The target is eS17, a protein of the small ribosomal subunit from Thermofilaceae. Our site is a short loop and the helices around it, and the binder is an antibody Fv, which we follow through a ranked series of variants. All structures and binding effects here are computed, not measured.

Target sequence: MGNVRTKLVKRTAKMLIEKFGDSFTTDFEYNKQKVAELIDVPSKKLRNLIAGYATRQVKRKKIIEAQISLRQEIPTTDEEEYIRQIEGV

Starting design: VH: QVQLVQSGAEVKKPGSSVKVSCKASGYNFDFWVISWVRQAPGQGLEWIGGIILYFDAINYNAKFQGRVTITVDKSTTTAYMELSSLRSEDTAVYFCARLPKKDSRKSDGVWGQGTTVTVSS VL: DIQMTQSPSSLSASVGDRVTITCKASQSISSYLAWYQQKPGKAPKFLIYAASSRASGVPDRFSGSGSGTDFTLTISSLQPEDFATYFCQQYYSYQYTFGQGTKLEIK

Predicted complex (target, then binder):
């Protein structure tokens, strides 16, 4: 029972994020309303579960994007400039 | 644009069945409810049943339970309502519609044009 | 089943009049009430949802109010195209029910 419902919630949330792109945010209350705007759901409880999973997926995506951005902010030329300054001392 | 187009008028004998079609276009068919409503001549509106397509959640009006079947064909974006054991009091215009749903933020309120079903001996 | 009773069953009014139609539920339906307009030979047209929210494209002269059991549709200044039959509908229960209708006729 819980396994089937959990799989349905995850599948639905992933489908909505895939189809509607940036429609979801990190704000759970906003995402609850967004789910209700995009698809008819048979219960409030199921809608809230879908929105909760979607919120967690957006938060996880933002963490990953921040980690990638941090790695790209250390270009080779800046590293070479730093090494030259140390060697000149 | 969102559109619901229904099959043509039908004349039926008592005891037979009728199957009305409702072709949807202009929206994500799988994501929305389809409801069926009828209106007898000079009378009000009566909800028959509906389906929330993505979740296969079907509800019927208890009055029609056992005589009505709602089905969908997602490949043709078409919903069907079949009413069996027809009687003269089943003479009505049958509509498909996207009715408002509890906990929905918005509803487009789109209705098909109606299908006249006449049951006469 | 939740019964929906409309008042009046019919009324006559002139262009420019303020018209009030009421709808009473047999039990509390919170604010889960819709209003429809229907002209002869046509499908109903969606007017109001959630008791007071206008559907897209519905003129400002249409307003809804109420919660619980008592609901009102008001047309602030009647236009020629507003002569029709009006229905309320509850969607609190999955067993949806409609009011019997109010016929608005030209005087």
């Amino acid at each position: 029972m819980g396994n089937v419902r959990t799989k349905l919630v995850k599948r639905t949330a992933k489908m909505l994020i895939e189809k509607f792109g940036d429609s979801f945010t990190t704000d759970f209350e906003y995402n609850k309303q967004k789910v209700a705007e995009l698809i008819d759901v048979p219960s409030k409880k199921l809608r809230n579960l879908i929105a909760g999973y979607a919120t967690r997926q957006v938060k996880r995506k933002k963490i990953i994007e921040a980690q990638i951005s941090l790695r790209q902010e250390i270009p080779t030329t800046d590293e070479e400039e730093y090494i030259r300054q140390i060697e000149g001392v | 644009q969102v559109q619901l187009v229904q099959s043509g008028a039908e004349v039926k004998k008592p005891g037979s069945s009728v199957k009305v079609s409702c072709k949807a276009s202009g929206y994500n068919f799988d994501f929305w409810v389809i409801s069926w409503v009828r209106q007898a001549p000079g009378q009000g509106l009566e909800w028959i049943g509906g389906i929330i397509l993505y979740f296969d959640a079907i509800n019927y009006n208890a009055k029609f339970q056992g005589r009505v079947t709602i089905t969908v064909d997602k490949s043709t974006t078409t919903a069907y309502m079949e009413l069996s054991s027809l009687r003269s009091e089943d003479t009505a215009v049958y509509f498909c519609a996207r009715l408002p749903k509890k906990d929905s933020r918005k509803s487009d309120g789109v209705w098909g044009q109606g299908t006249t079903v006449t049951v006469s001996s | 089943d939740i019964q929906m009773t409309q008042s009046p069953s019919s009324l006559s009014a002139s262009v420019g009049d303020r018209v009030t139609i009421t709808c009473k539920a047999s039990q509390s339906i919170s604010s889960y009430l819709a209003w429809y307009q229907q002209k002869p030979g046509k499908a109903p047209k969606f007017l109001i949802y959630a008791a007071s929210s206008r559907a897209s494209g519905v003129p400002d002269r249409f307003s809804g109010s109420g919660s619980g059991t008592d609901f009102t549709l008001t047309i602030s200044s009647l236009q020629p195209e507003d002569f029709a039959t009006y229905f309320c509908q509850q969607y609190y229960s999955y067993q949806y029910t409609f009011g019997q209708g109010t016929k608005l006729e030209i005087k």

Antibody residues are marked HC for the heavy chain or LC for the light chain, and unmarked residues belong to the target, whose loop runs from I39 to S43. Numbering is sequential along each chain. Each candidate is made from, and compared with, the best design so far, which we call the parent.

## Candidate 1

We begin with HC F31->D and HC I52->M, which together are predicted to be damaging. In the parent, HC F31 in CDR-H1 rests against M15, K19, F20 and I39, while HC I52 in CDR-H2 meets D40 and P42. The candidate cannot be placed reliably, but a carboxylate would plausibly suit the ring's largely nonpolar surroundings poorly.

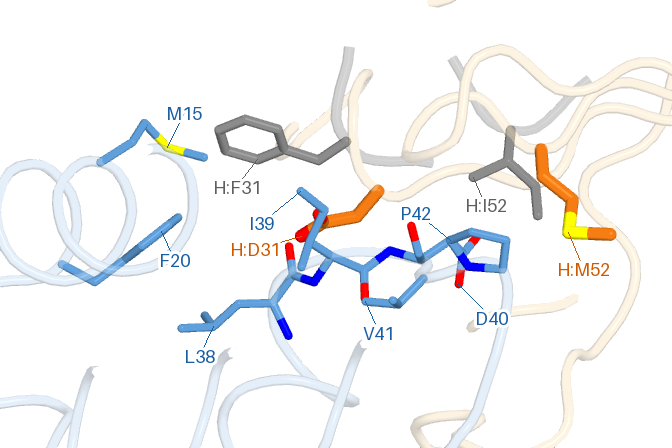
HC F31->D and HC I52->M laid onto the parent's pose near M15, F20, D40 and P42, with old side chains gray, new ones orange and target residues blue. Dashes in these pictures mark polar contacts in a single prediction; only those that persist from model to model count as bonds in the text.

## Candidate 2

HC S104->K, in CDR-H3, is predicted to be tolerated, with no real change. The serine only grazes A36 and D40, whereas lysine hydrogen-bonds to the A36 backbone and forms a salt bridge with D40. Packing is lost elsewhere, on L38, P42 and K44, which may cancel the gain. The parent stays.

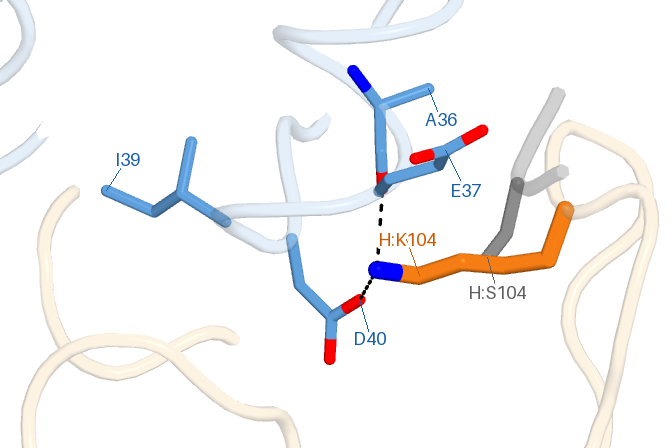
HC S104->K with target A36, E37, I39 and D40.

## Candidate 3

Combining HC Y54->L with HC S104->G is predicted to be strongly damaging. The tyrosine, in CDR-H2, lies against T12, M15 and I39, while the serine makes little contact. That makes the lost ring the likelier cause, though we have no dependable model of this complex.

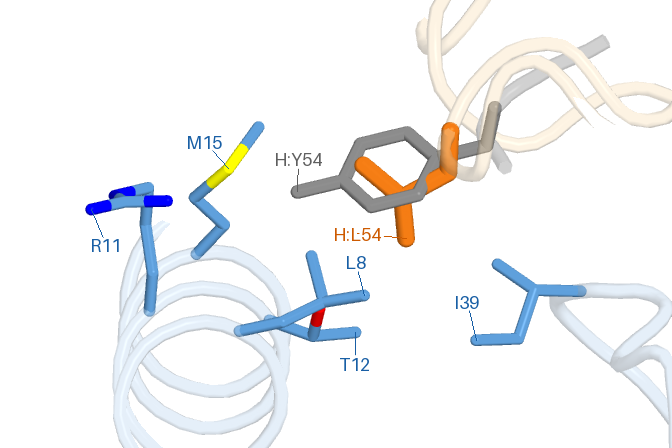
HC Y54->L with target T12, M15 and I39.

## Candidate 4

HC V33->S, in CDR-H1, is predicted to be advantageous. Valine hydrogen-bonds to D40 through its backbone and presses a nonpolar side chain against that acidic residue. Serine keeps the backbone bond and adds one from its hydroxyl, probably a better match for a carboxylate. CDR-H3 contacts shift too: HC D103 gains a salt bridge with R47, while contacts with V41, P42 and K44 disappear. This becomes the parent.

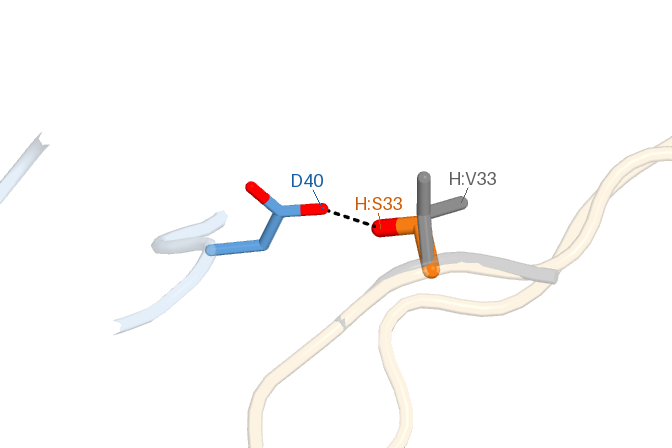
HC V33->S with target D40.

## Candidate 5

Next come HC W32->F and HC F55->I, a pair predicted to be severely damaging. The CDR-H1 tryptophan lies along E37 to D40, and the CDR-H2 phenylalanine sits in a hydrophobic patch of L8, V41, P42, L46 and I50. Isoleucine may cover that patch poorly, but the candidate's placement is uncertain and neither substitution is isolated.

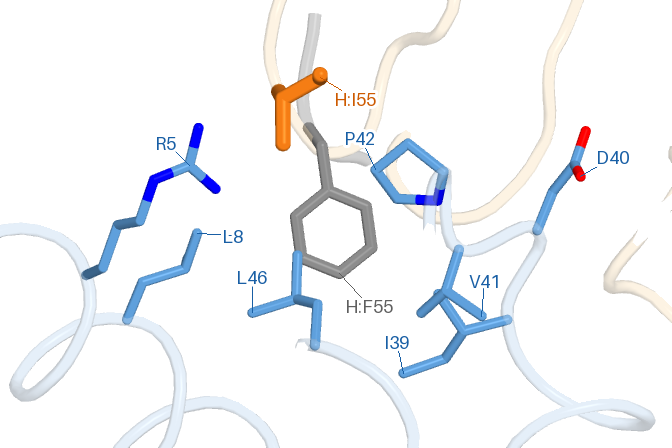
HC F55->I with target L8, V41, P42 and L46.

## Candidate 6

HC W32->G with LC Q95->P is predicted to be advantageous. Glycine gives up nearly all the tryptophan's contacts, while HC S33 gains packing against D40 and HC F55 against I39. LC position 95, in CDR-L3, has no stable target contact either way. Removing bulk may let the neighbours settle, or proline may shape its own loop. Both substitutions carry forward.

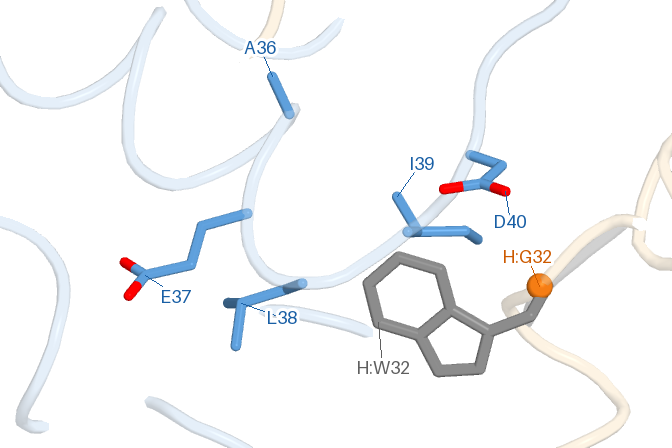
HC W32->G with target residues A36 to D40.

## Candidate 7

Together, HC G32->Q and HC Y54->L are predicted to be strongly damaging. Glutamine only brushes L38 and D40, and leucine retains the tyrosine's partners, T12, M15 and I39. The contacts do not readily explain so large a drop; the flat ring or the glycine's backbone freedom may matter.

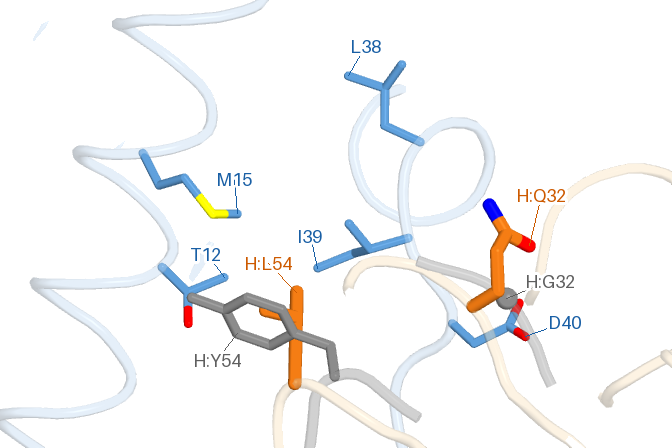
HC Y54->L and HC G32->Q with target T12, M15, L38, I39 and D40.

## Candidate 8

The pairing of HC F31->W and HC K101->H is predicted to be damaging. Tryptophan preserves the phenylalanine's contacts and also reaches L16. In CDR-H3, however, histidine loses the salt bridge that lysine makes with D40 in this parent. The missing charge pair is a reasonable explanation, although the larger ring could also carry a cost.

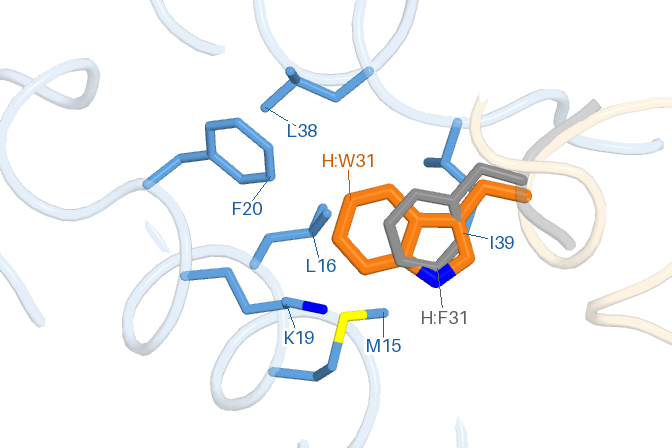
HC F31->W with target M15, L16, K19, F20 and I39.

## Candidate 9

HC I52->A and HC Y54->V are predicted to be highly damaging in combination. Both shorten CDR-H2 side chains, one facing D40 and P42, the other T12, M15 and I39. No trustworthy pose emerges, so lost packing is only an inference.

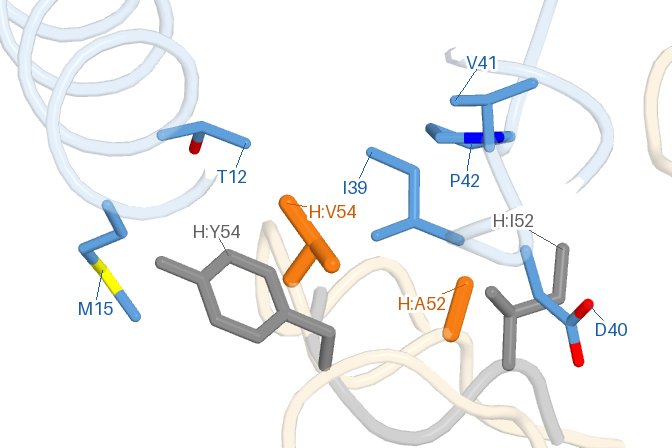
HC Y54->V and HC I52->A with target T12, M15 and I39 to P42.

## Candidate 10

With HC L53->I and HC D103->I, the change is predicted to be advantageous. HC position 53 makes no lasting target contact before or after. In CDR-H3, the aspartate now only skims A36 and R47, whereas isoleucine settles against V41, S43 and K44. This added packing may account for the gain, though the two substitutions are not separated. Both enter the new parent.

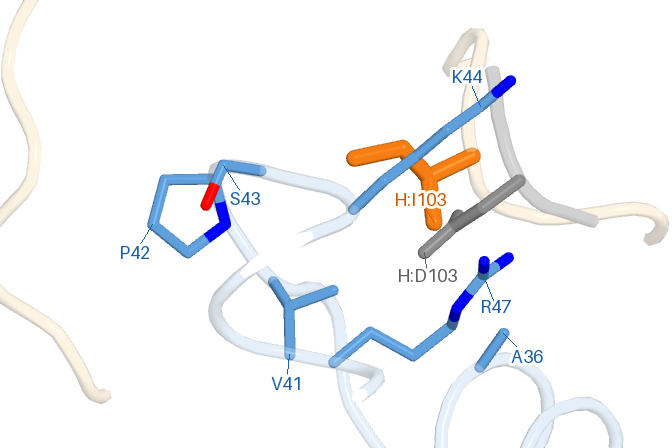
HC D103->I with target A36, V41, S43, K44 and R47.

## Candidate 11

HC F31->Y plus HC F55->M is predicted to be severely damaging. Tyrosine keeps the backbone hydrogen bond to D40 but trades K19 and F20 for T12. Methionine holds L8, P42 and L46 while losing I39, D40, V41 and I50. Both look like mild changes, yet together they seem to loosen the fit to helices and loop.

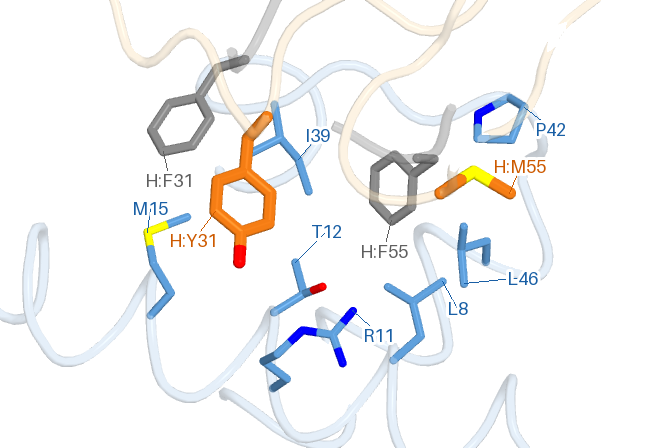
HC F55->M and HC F31->Y with target L8, T12, M15, I39, P42 and L46.

## Candidate 12

Here HC F55->G and HC R105->S are predicted to be damaging. Glycine replaces all the ring's packing with a backbone hydrogen bond to R5, while HC position 105 remains peripheral. HC Y54 picks up L8 and L46, perhaps partly filling the vacancy, but it leaves M15, and HC F31 leaves K19 and F20.

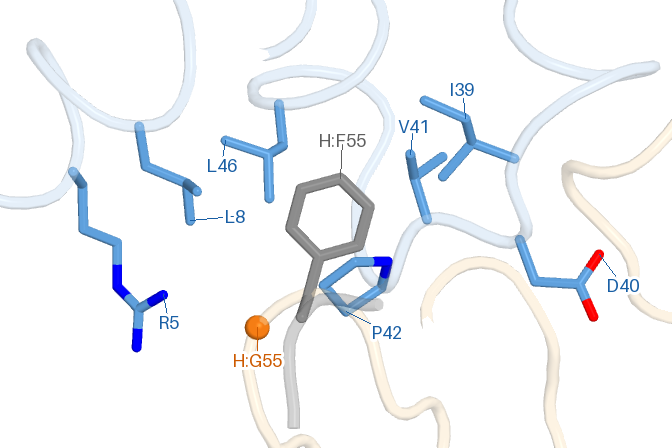
HC F55->G with target R5, L8, I39 to P42 and L46.

## Candidate 13

On its own, HC Y54->D is predicted to be strongly damaging. Aspartate makes a salt bridge with R11, hydrogen-bonds to R11 and T12, and still touches I39. What it lacks is the tyrosine's packing on T12 and M15. We can infer that these polar bonds, which must compete with water, do not make up for a broad aromatic face.

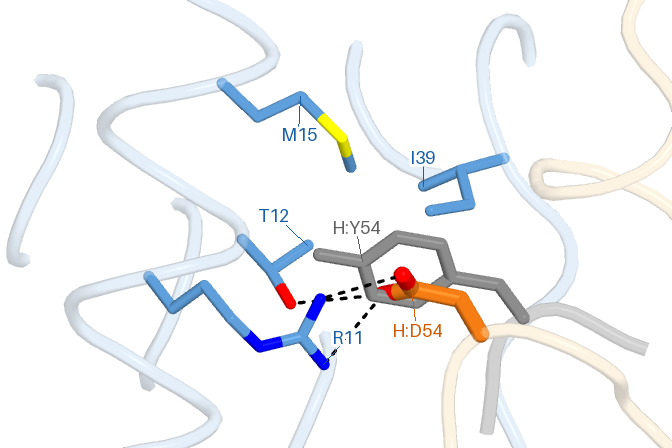
HC Y54->D with target R11, T12, M15 and I39.

## Candidate 14

HC F31->I and HC Y54->I are jointly predicted to be very damaging. HC I31 keeps M15, I39 and the backbone bond to D40 but loses K19 and F20, and HC I54 makes only glancing contacts. Hydrophobicity alone appears insufficient, perhaps because these branched side chains lack the reach of rings.

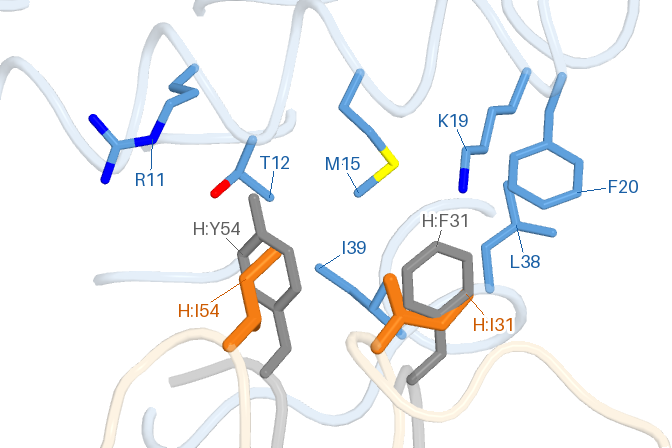
HC F31->I and HC Y54->I with target T12, M15, K19, F20 and I39.

## Candidate 15

HC F55->M, this time with HC S104->R, is predicted to be highly damaging. Methionine again covers only L8, P42 and L46, and HC I52 loses D40 and V41. Arginine finds no steady partner in place of the serine's faint contacts. The resemblance to candidate 11 points toward the methionine without isolating it.

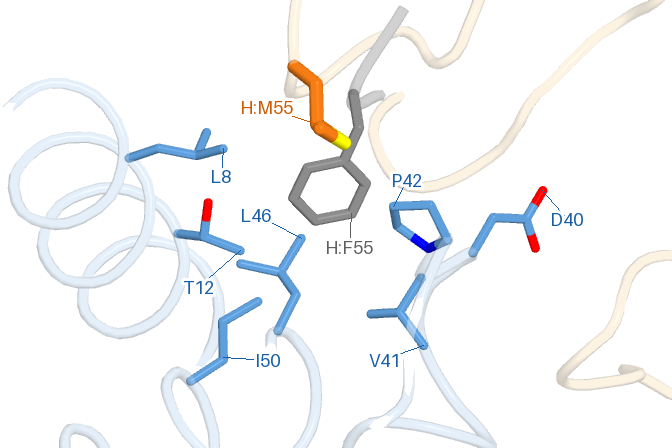
HC F55->M with target L8, V41, P42, L46 and I50.

## Candidate 16

Introducing HC F31->I and HC S33->D is predicted to be severely damaging. The first removes the ring beside M15 and F20, and the second puts a negative charge where serine hydrogen-bonds to D40. Poorer packing and charge repulsion are both plausible, but the modelled arrangement is too uncertain to show either.

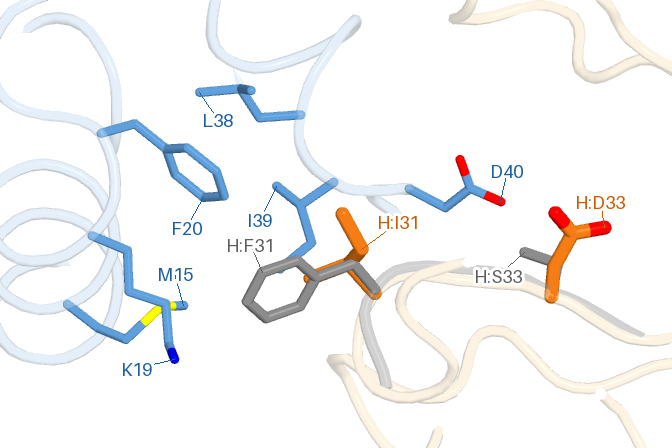
HC F31->I and HC S33->D laid onto the parent's pose, with target M15, K19, F20, I39 and D40.

## Candidate 17

The single substitution HC F55->N is predicted to be strongly damaging. Where phenylalanine spans the hydrophobic patch and the loop, the small polar amide merely grazes L8 and P42. HC I52 also loses D40 and V41, and HC Y54 trades M15 for L8, suggesting that the ring helps position its neighbours.

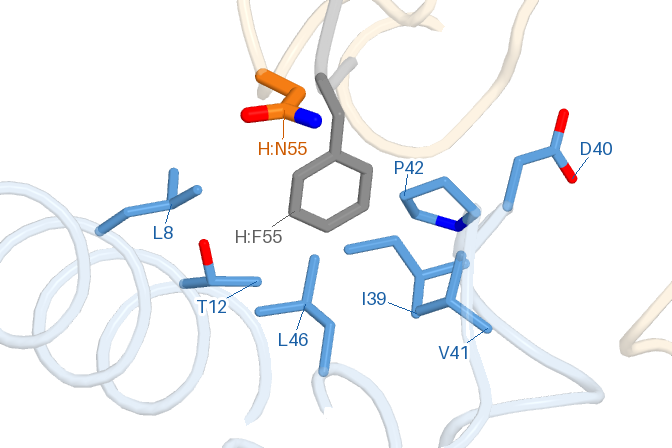
HC F55->N with target L8, I39 to P42 and L46.

## Candidate 18

HC K106->R, in CDR-H3, is predicted to be tolerated and essentially neutral. Lysine scarcely reaches E37, whereas arginine hydrogen-bonds to its backbone and forms a salt bridge with D40. The extra contacts bring no clear gain, possibly because shedding water offsets them. We keep the parent.

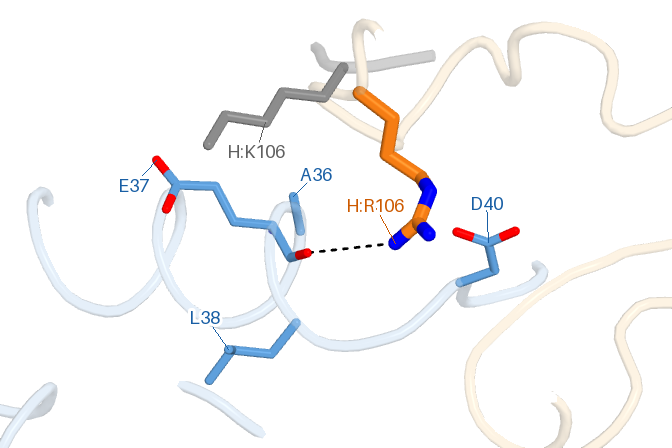
HC K106->R with target A36, E37, L38 and D40.

## What the predictions favor

The best design overall is candidate 10, predicted to be far better than the start. It carries HC W32->G, HC V33->S, HC L53->I, HC D103->I and LC Q95->P, and its interface is modelled with confidence.

Final design: VH: QVQLVQSGAEVKKPGSSVKVSCKASGYNFDFGSISWVRQAPGQGLEWIGGIIIYFDAINYNAKFQGRVTITVDKSTTTAYMELSSLRSEDTAVYFCARLPKKISRKSDGVWGQGTTVTVSS VL: DIQMTQSPSSLSASVGDRVTITCKASQSISSYLAWYQQKPGKAPKFLIYAASSRASGVPDRFSGSGSGTDFTLTISSLQPEDFATYFCQQYYSYPYTFGQGTKLEIK

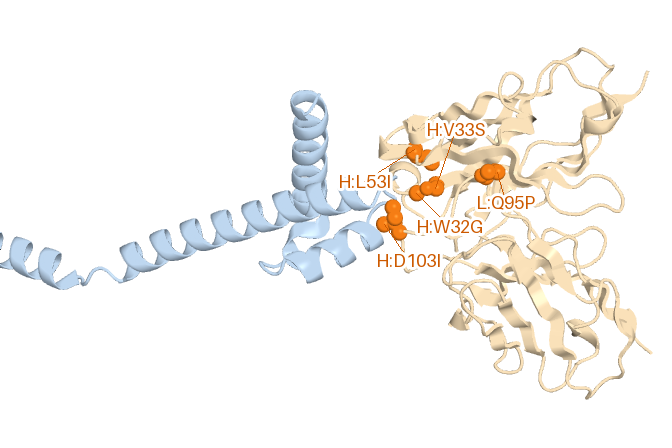
The whole final complex, with the target pale blue, the binder pale orange and side chains that differ from the start as orange spheres.

Against this target, the predictions favor aromatic rings around the loop: HC F31 against M15, K19, F20 and I39, HC Y54 against T12, M15 and I39, and HC F55 between the loop and L8, L46 and I50. Single substitutions support the last two, while the case for HC F31 rests on pairs. HC I52 and HC A57 add nonpolar contact at P42.

D40 is best served by a small hydrogen-bond donor at HC position 33, alongside the backbone bond from HC F31 and probably a lysine at HC position 101. Glycine at HC position 32 and isoleucine at HC position 103, the latter against V41, S43 and K44, are each favored as part of a pair. Extra salt bridges to D40 from HC positions 104 or 106 offer no clear predicted benefit. Above all, the predictions argue against trading the rings for smaller, aliphatic or polar side chains, even when new hydrogen bonds come in return.